Q: What is the target?

A: A cupin-superfamily mannose-6-phosphate isomerase from Acidobacteriaceae, or possibly one domain of it.

Q: Here is the target sequence: MIQTKPISLEAAASALPELWSPRILGQVNDQYIKVARVEGVFPWHTHDHEDEMFLVLRGALTIGRSEADGGPVTLQPGEFFVVPAGLHHNTSADVETWIALIETTTTLHTGTTVLSQTRSIEEQLG

And here is the starting design, an 82-residue helical minibinder: SNIEELYDAFLLFLFELTMNAKEPEERKAYVRISREFEKAARELMKSGDVSEEEFQRFEMQYMQRAIRVMEEFEAKRKREQQ

In silico complex, binder last:
């Protein structure tokens, strides 16, 4: 599908109806461009085969990692961080935070853990 | 002992409460409990001297707080349906 108009990441994020429910906005090769609204603490998980990029649009996001993996990092607006495949992590936000994600077309936001909030690719496309 | 598994499981439980909260104030209360638990648990686990039993007692305090929030908002919803 060819994109015909620009997409505002912030406008798309502001329009999301649910927390922790990524929405696919576009695709470059085998990578989706997604946005999400987040607040609270997301469960620890691992993506066995997928790298995952987080970019903060508004608020602040903490990506938790073990001390052996370097400990937590906190992203401010305009900053990004790539969590490599296989790295056990969580994410948390003290206030409502808007993020963009770049990750493969196979990625589920809950990783290998199935939750009530796990969304299929069809659901993420809306 | 699997303290990390207990930690991950309880965070998951709090996340499910947060996502299933029917009112914004209820959700914010679970968010606060989740963040406080996550920070305190990480500090406790860094010490390296915590038994599984001690960690479960620590978790129980946060569980009781979550239950009190849940009961408060269930009672409020019940009154509002009258």

What is the site like?

A: It is mostly loops, where the target offers the nonpolar W20, V41, F42, P43 and W44 and the acidic E39 and D94. All structures and binding effects here are computed, not measured, and may be mistaken.

Q: True or false: with L to V at position 12 and E to H at 38, the binder no longer binds as well as the starting design.

A: False; it is predicted to bind better. The starting design has no reliable placement, but now V12 in helix 1 rests on target P43, and H38 in helix 2 on target V41. Either substitution could be responsible, and both enter the current lead.

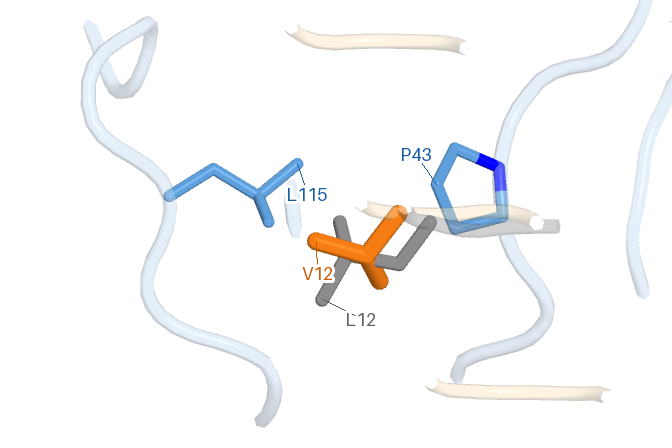
L to V at position 12 near target P43 and L115, with the old side chain gray, the new one orange and target residues blue. Only one of the repeated predictions is pictured each time, with dashes for its possible hydrogen bonds; the text follows the consensus of the predictions, so the two can differ.

Q: Should I expect D to N at position 8 to boost binding?

A: Yes, a large boost is predicted. In helix 1, D8 only grazes target W44, whereas N8 packs against it and hydrogen-bonds to its backbone, probably because an amide can donate a hydrogen bond and a carboxylate cannot. Binder L11 also gains contact with target P43. This mutant becomes the current lead.

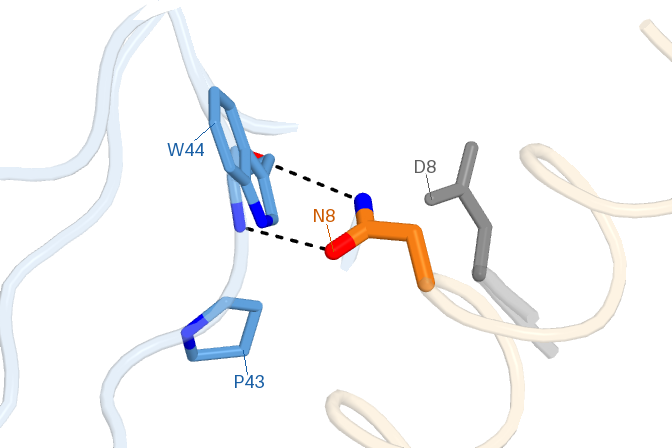
D to N at position 8, with target P43 and W44.

Q: True or false: V to Y at position 12 strengthens binding.

A: False; predicted binding gets weaker. Tyrosine keeps the contact with target P43, reaches target I121 and hydrogen-bonds to the target's W44 backbone. These added contacts don't explain the decline, though the ring may be too bulky here. V12 stays.

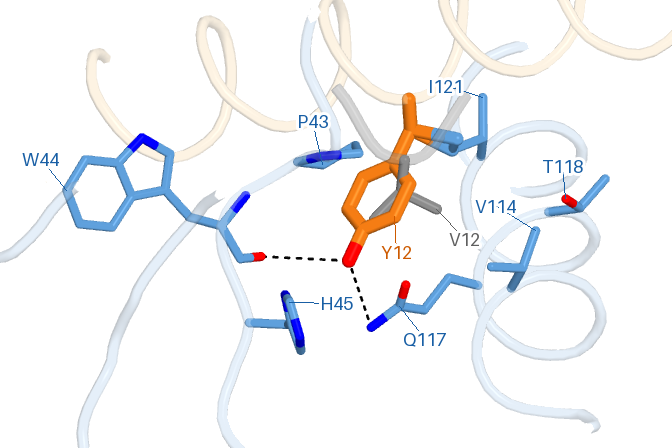
V to Y at position 12, with target P43, W44 and I121.

Q: With L to V at position 11, R to K at 27, V to A at 31 and S to Y at 34, is binding tightened or loosened?

A: Greatly loosened, by the look of the prediction, which no longer places the binder reliably. In the current lead, L11 lies against target V41 and P43, and V31 against target E39, while R27 and S34 skim the surface. Shorter side chains may lose packing, or tyrosine may crowd target V41, but no single cause is isolated.

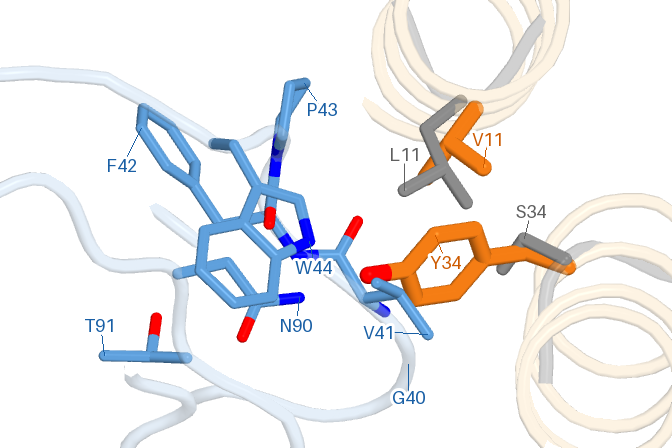
L to V at position 11 and S to Y at 34, laid onto the earlier pose near target V41 and P43.

Q: Would one anticipate the mutant with K to A at position 46 to bind less well than the current lead?

A: No, comparable binding is predicted. Neither side chain keeps contact with the target from this spot in helix 2, and K46 stays.

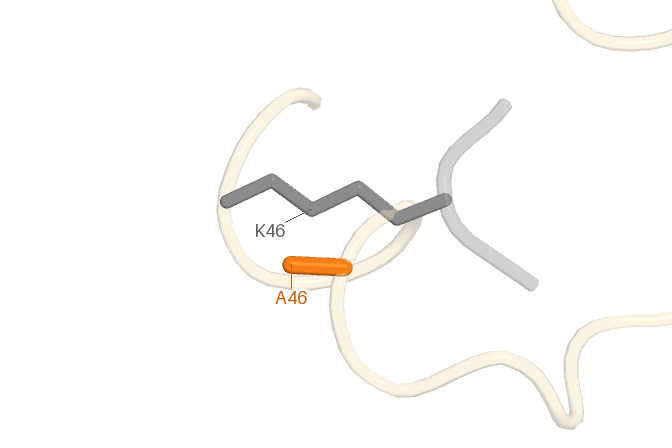
K to A at position 46, with no target residue close enough to draw.

Q: True or false: with F to L at position 13, the binder falls behind the current lead.

A: False; it is modelled to bind about as well. Leucine in helix 1 meets target I121, where phenylalanine has no lasting contact, but this seems to add little. F13 stays.

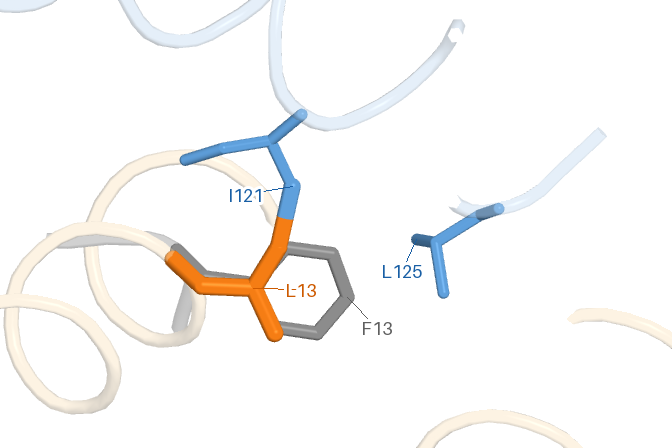
F to L at position 13, with target I121 and L125.

Q: Should I expect a boost from Y to N at position 7, F to L at 13, N to Y at 20 and H to I at 38?

A: No, expect a steep decline, with no dependable binding pose. The mutant gives up Y7, which packs against and hydrogen-bonds to target W44, and H38, which sits on target V41. Either loss might matter, as might the added bulk at position 20, previously out of contact. Leucine at 13 is tolerated alone.

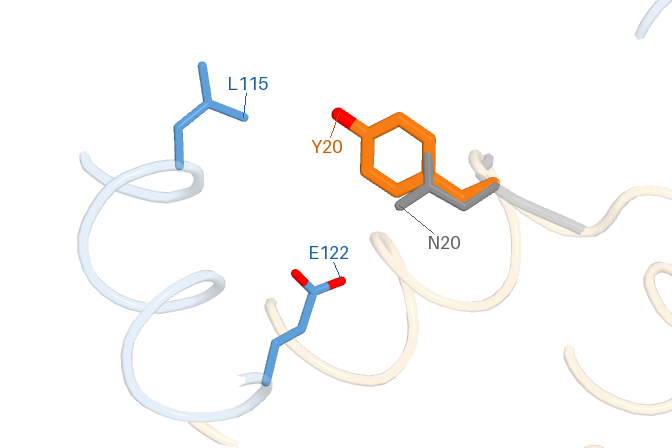
N to Y at position 20, laid onto the earlier pose near target L115 and E122.

Q: True or false: F to I at position 13 with R to K at 27 strengthens binding.

A: False; predicted binding is essentially unchanged. Position 13 still has no stable contact, position 27 loses a faint touch on target L19, and binder E16 settles against target L115. Neither substitution is kept.

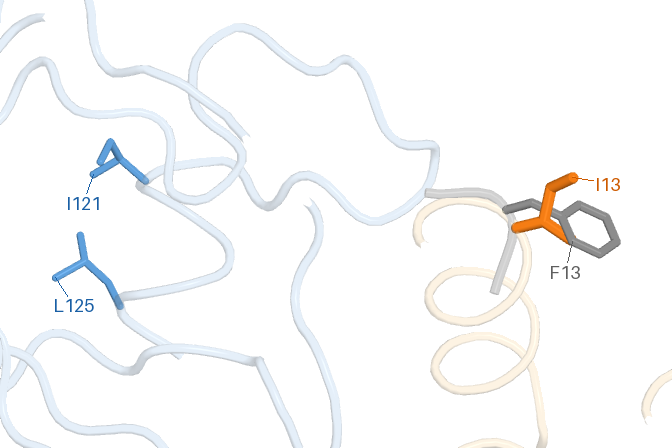
F to I at position 13, with target I121 and L125.

Q: With A to D at position 9, F to M at 15, R to V at 35 and K to F at 39, is binding tightened or loosened?

A: Much loosened, according to the prediction. Binder K39's salt bridge to target D94 disappears, and position 35 shifts from that aspartate to target G40. Methionine retains F15's partners, target W20, F42 and P43, and position 9 remains out of contact. Removing two positive charges beside an acid is a plausible cause, though not an isolated one.

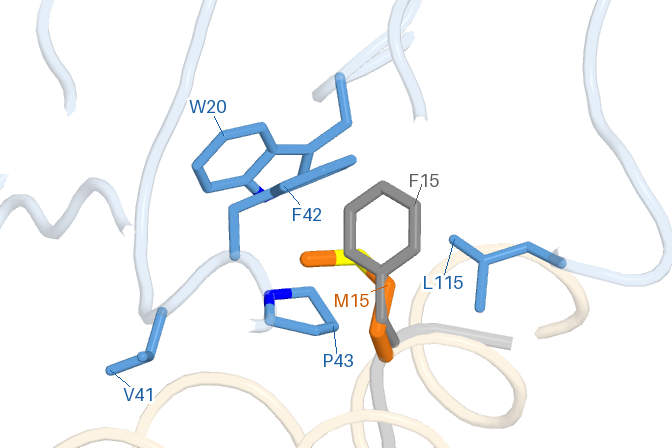
F to M at position 15, with target W20, F42 and P43.

Q: Would one anticipate weaker binding with N to D at position 8, F to N at 15, E to D at 16 and K to N at 39?

A: Yes, far weaker binding is predicted, and the binder's placement becomes uncertain. This reverses the helpful substitution at 8, puts a small polar group against a nonpolar patch at 15 and removes the charge that pairs with target D94. Each could contribute, while binder E16 has only a glancing contact with target L115 to lose.

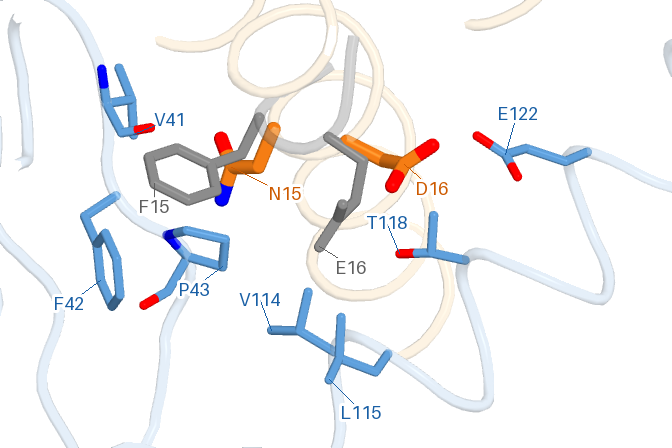
F to N at position 15 and E to D at 16, laid onto the earlier pose near target F42, P43 and L115.

Q: True or false: with F to Y at position 15, the binder no longer binds as well as the current lead.

A: True, it is predicted to bind less well. The ring still lies against target W20, F42 and P43 and adds target L115, so lost contacts are not the explanation. The hydroxyl may be costly to bury among nonpolar groups. F15 stays.

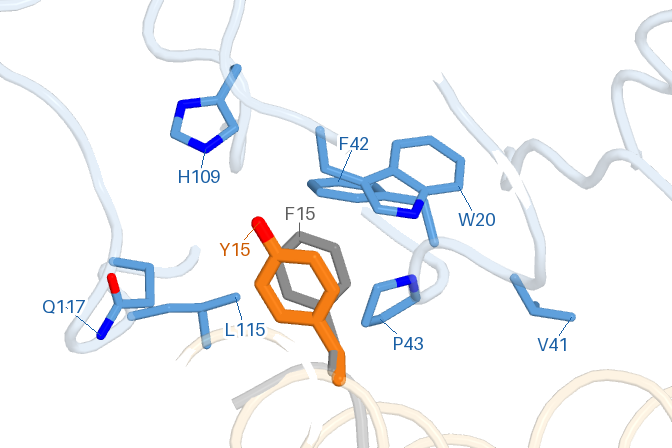
F to Y at position 15, with target W20, F42, P43 and L115.

Q: Should I expect a boost from T to G at position 18, M to Q at 19, K to A at 46 and K to R at 78?

A: No, expect no real change. Like methionine, Q19 in helix 1 leans on target W20, and it also meets target Q117 and hydrogen-bonds to the target's L19 backbone. Binder N20 gains a hydrogen bond to target Q117, while the other three substituted positions stay out of contact. The new bonds may merely replace bonds to water. Nothing is carried forward.

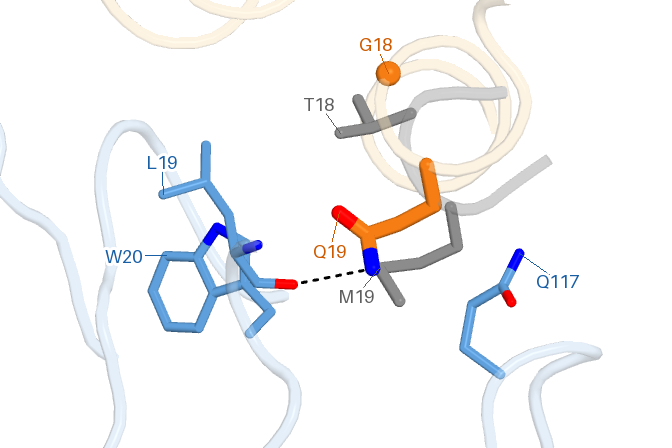
M to Q at position 19 and T to G at 18, with target L19, W20 and Q117.

Q: True or false: N to L at position 8, A to Q at 9, E to T at 16 and R to D at 42 together strengthen binding.

A: False; computed binding gets far weaker, with no trustworthy pose. Leucine cannot make N8's side-chain hydrogen bond to target W44. That is a natural suspect, since the other three positions have little or no contact in the current lead, but they may share the blame.

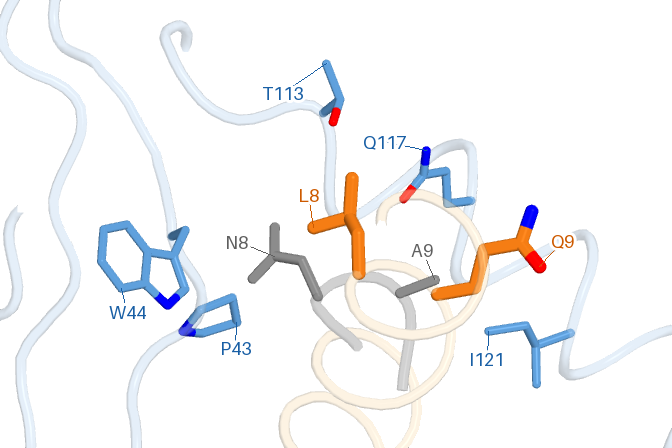
N to L at position 8 and A to Q at 9, laid onto the earlier pose near target P43 and W44.

Q: With K to F at position 28, is binding tightened or loosened?

A: Loosened, as modelled. K28 in helix 2 has no persistent contact, whereas phenylalanine brushes target E39, and binder N20 gains a hydrogen bond to target Q117. The contacts don't account for the decline, but a positive charge probably suits the nearby glutamate better than an oily ring. K28 stays.

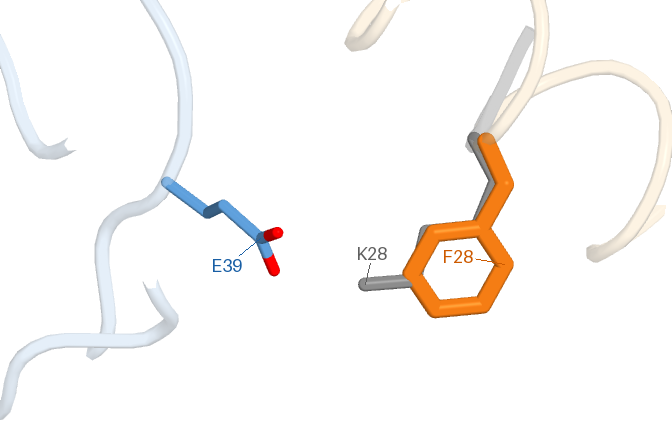
K to F at position 28, with target E39.

Q: Would one anticipate the mutant with R to K at position 35 to bind less well than the current lead?

A: No; better binding is predicted. Arginine in helix 2 simply rests against target D94. Lysine keeps that contact, hydrogen-bonds to the same residue's backbone, packs against target G40 and forms a salt bridge with target E39, perhaps because its smaller tip fits better. Although binder Y7 loses its hydrogen bond to target W44, this becomes the current lead.

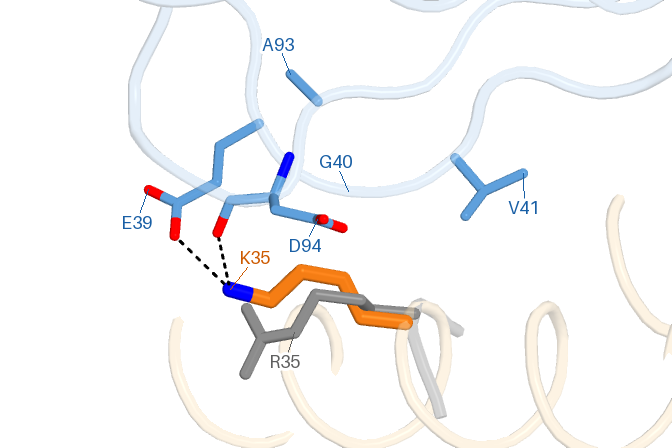
R to K at position 35, with target E39, G40 and D94.

Q: True or false: with Y to L at position 7, N to Q at 20, K to N at 35 and Q to N at 81, the binder falls behind the current lead.

A: False; it is predicted to bind better, and all four are kept. N35 stays on target G40 and trades target E39 and D94 for a hydrogen bond to the target's A93 backbone. Binder K28 now pairs with target E39, while binder R27 and S34 settle on target L19 and V41, respectively. L7 only grazes target W44, position 20 loses its faint contacts, and 81 in helix 3 has none. Helix 2 may sit better overall, but no one substitution can be credited.

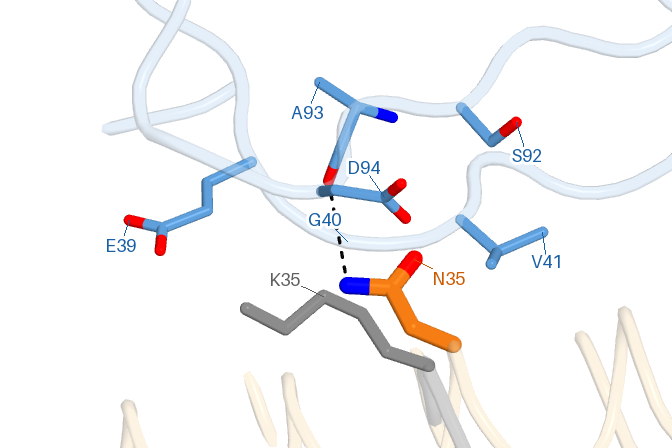
K to N at position 35, with target E39, G40, A93 and D94.

Q: Which design is best overall?

A: That last mutant, predicted to bind far better than the start. It carries L7, N8, V12, Q20, N35, H38 and N81: SNIEELLNAFLVFLFELTMQAKEPEERKAYVRISNEFHKAARELMKSGDVSEEEFQRFEMQYMQRAIRVMEEFEAKRKRENQ

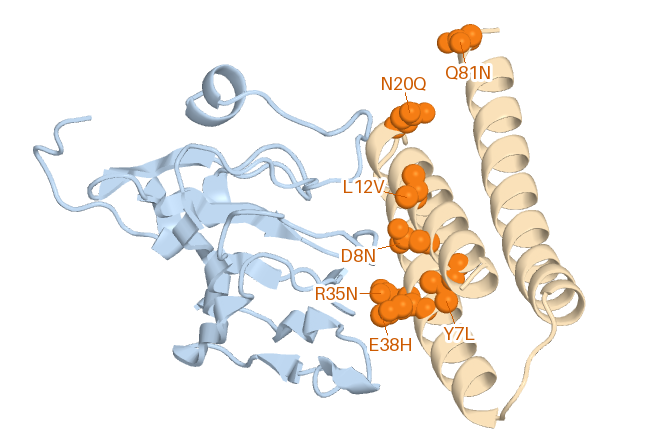
The final complex, with the target pale blue, the binder pale orange and side chains that differ from the start as orange spheres.

Q: What does this target want from a binder?

A: On helix 1, the predictions favor asparagine at 8 to bond with the target's W44 backbone, compact valine at 12 on target P43, and phenylalanine at 15 against target W20, F42, P43 and L115. Binder L11 and M19 extend that nonpolar face.

On helix 2, they favor a hydrogen-bond donor at 35, lysine or asparagine, that reaches the target's backbone. The best design also sets H38 against target V41 and N90, and pairs its K28, K39 and R42 with target E39, D94 and E67, respectively.

They disfavor aspartate at 8, tyrosine at 12 or 15, and phenylalanine at 28. The last three all add contacts yet weaken predicted binding, so suitable chemistry seems to matter more than touching more of the target.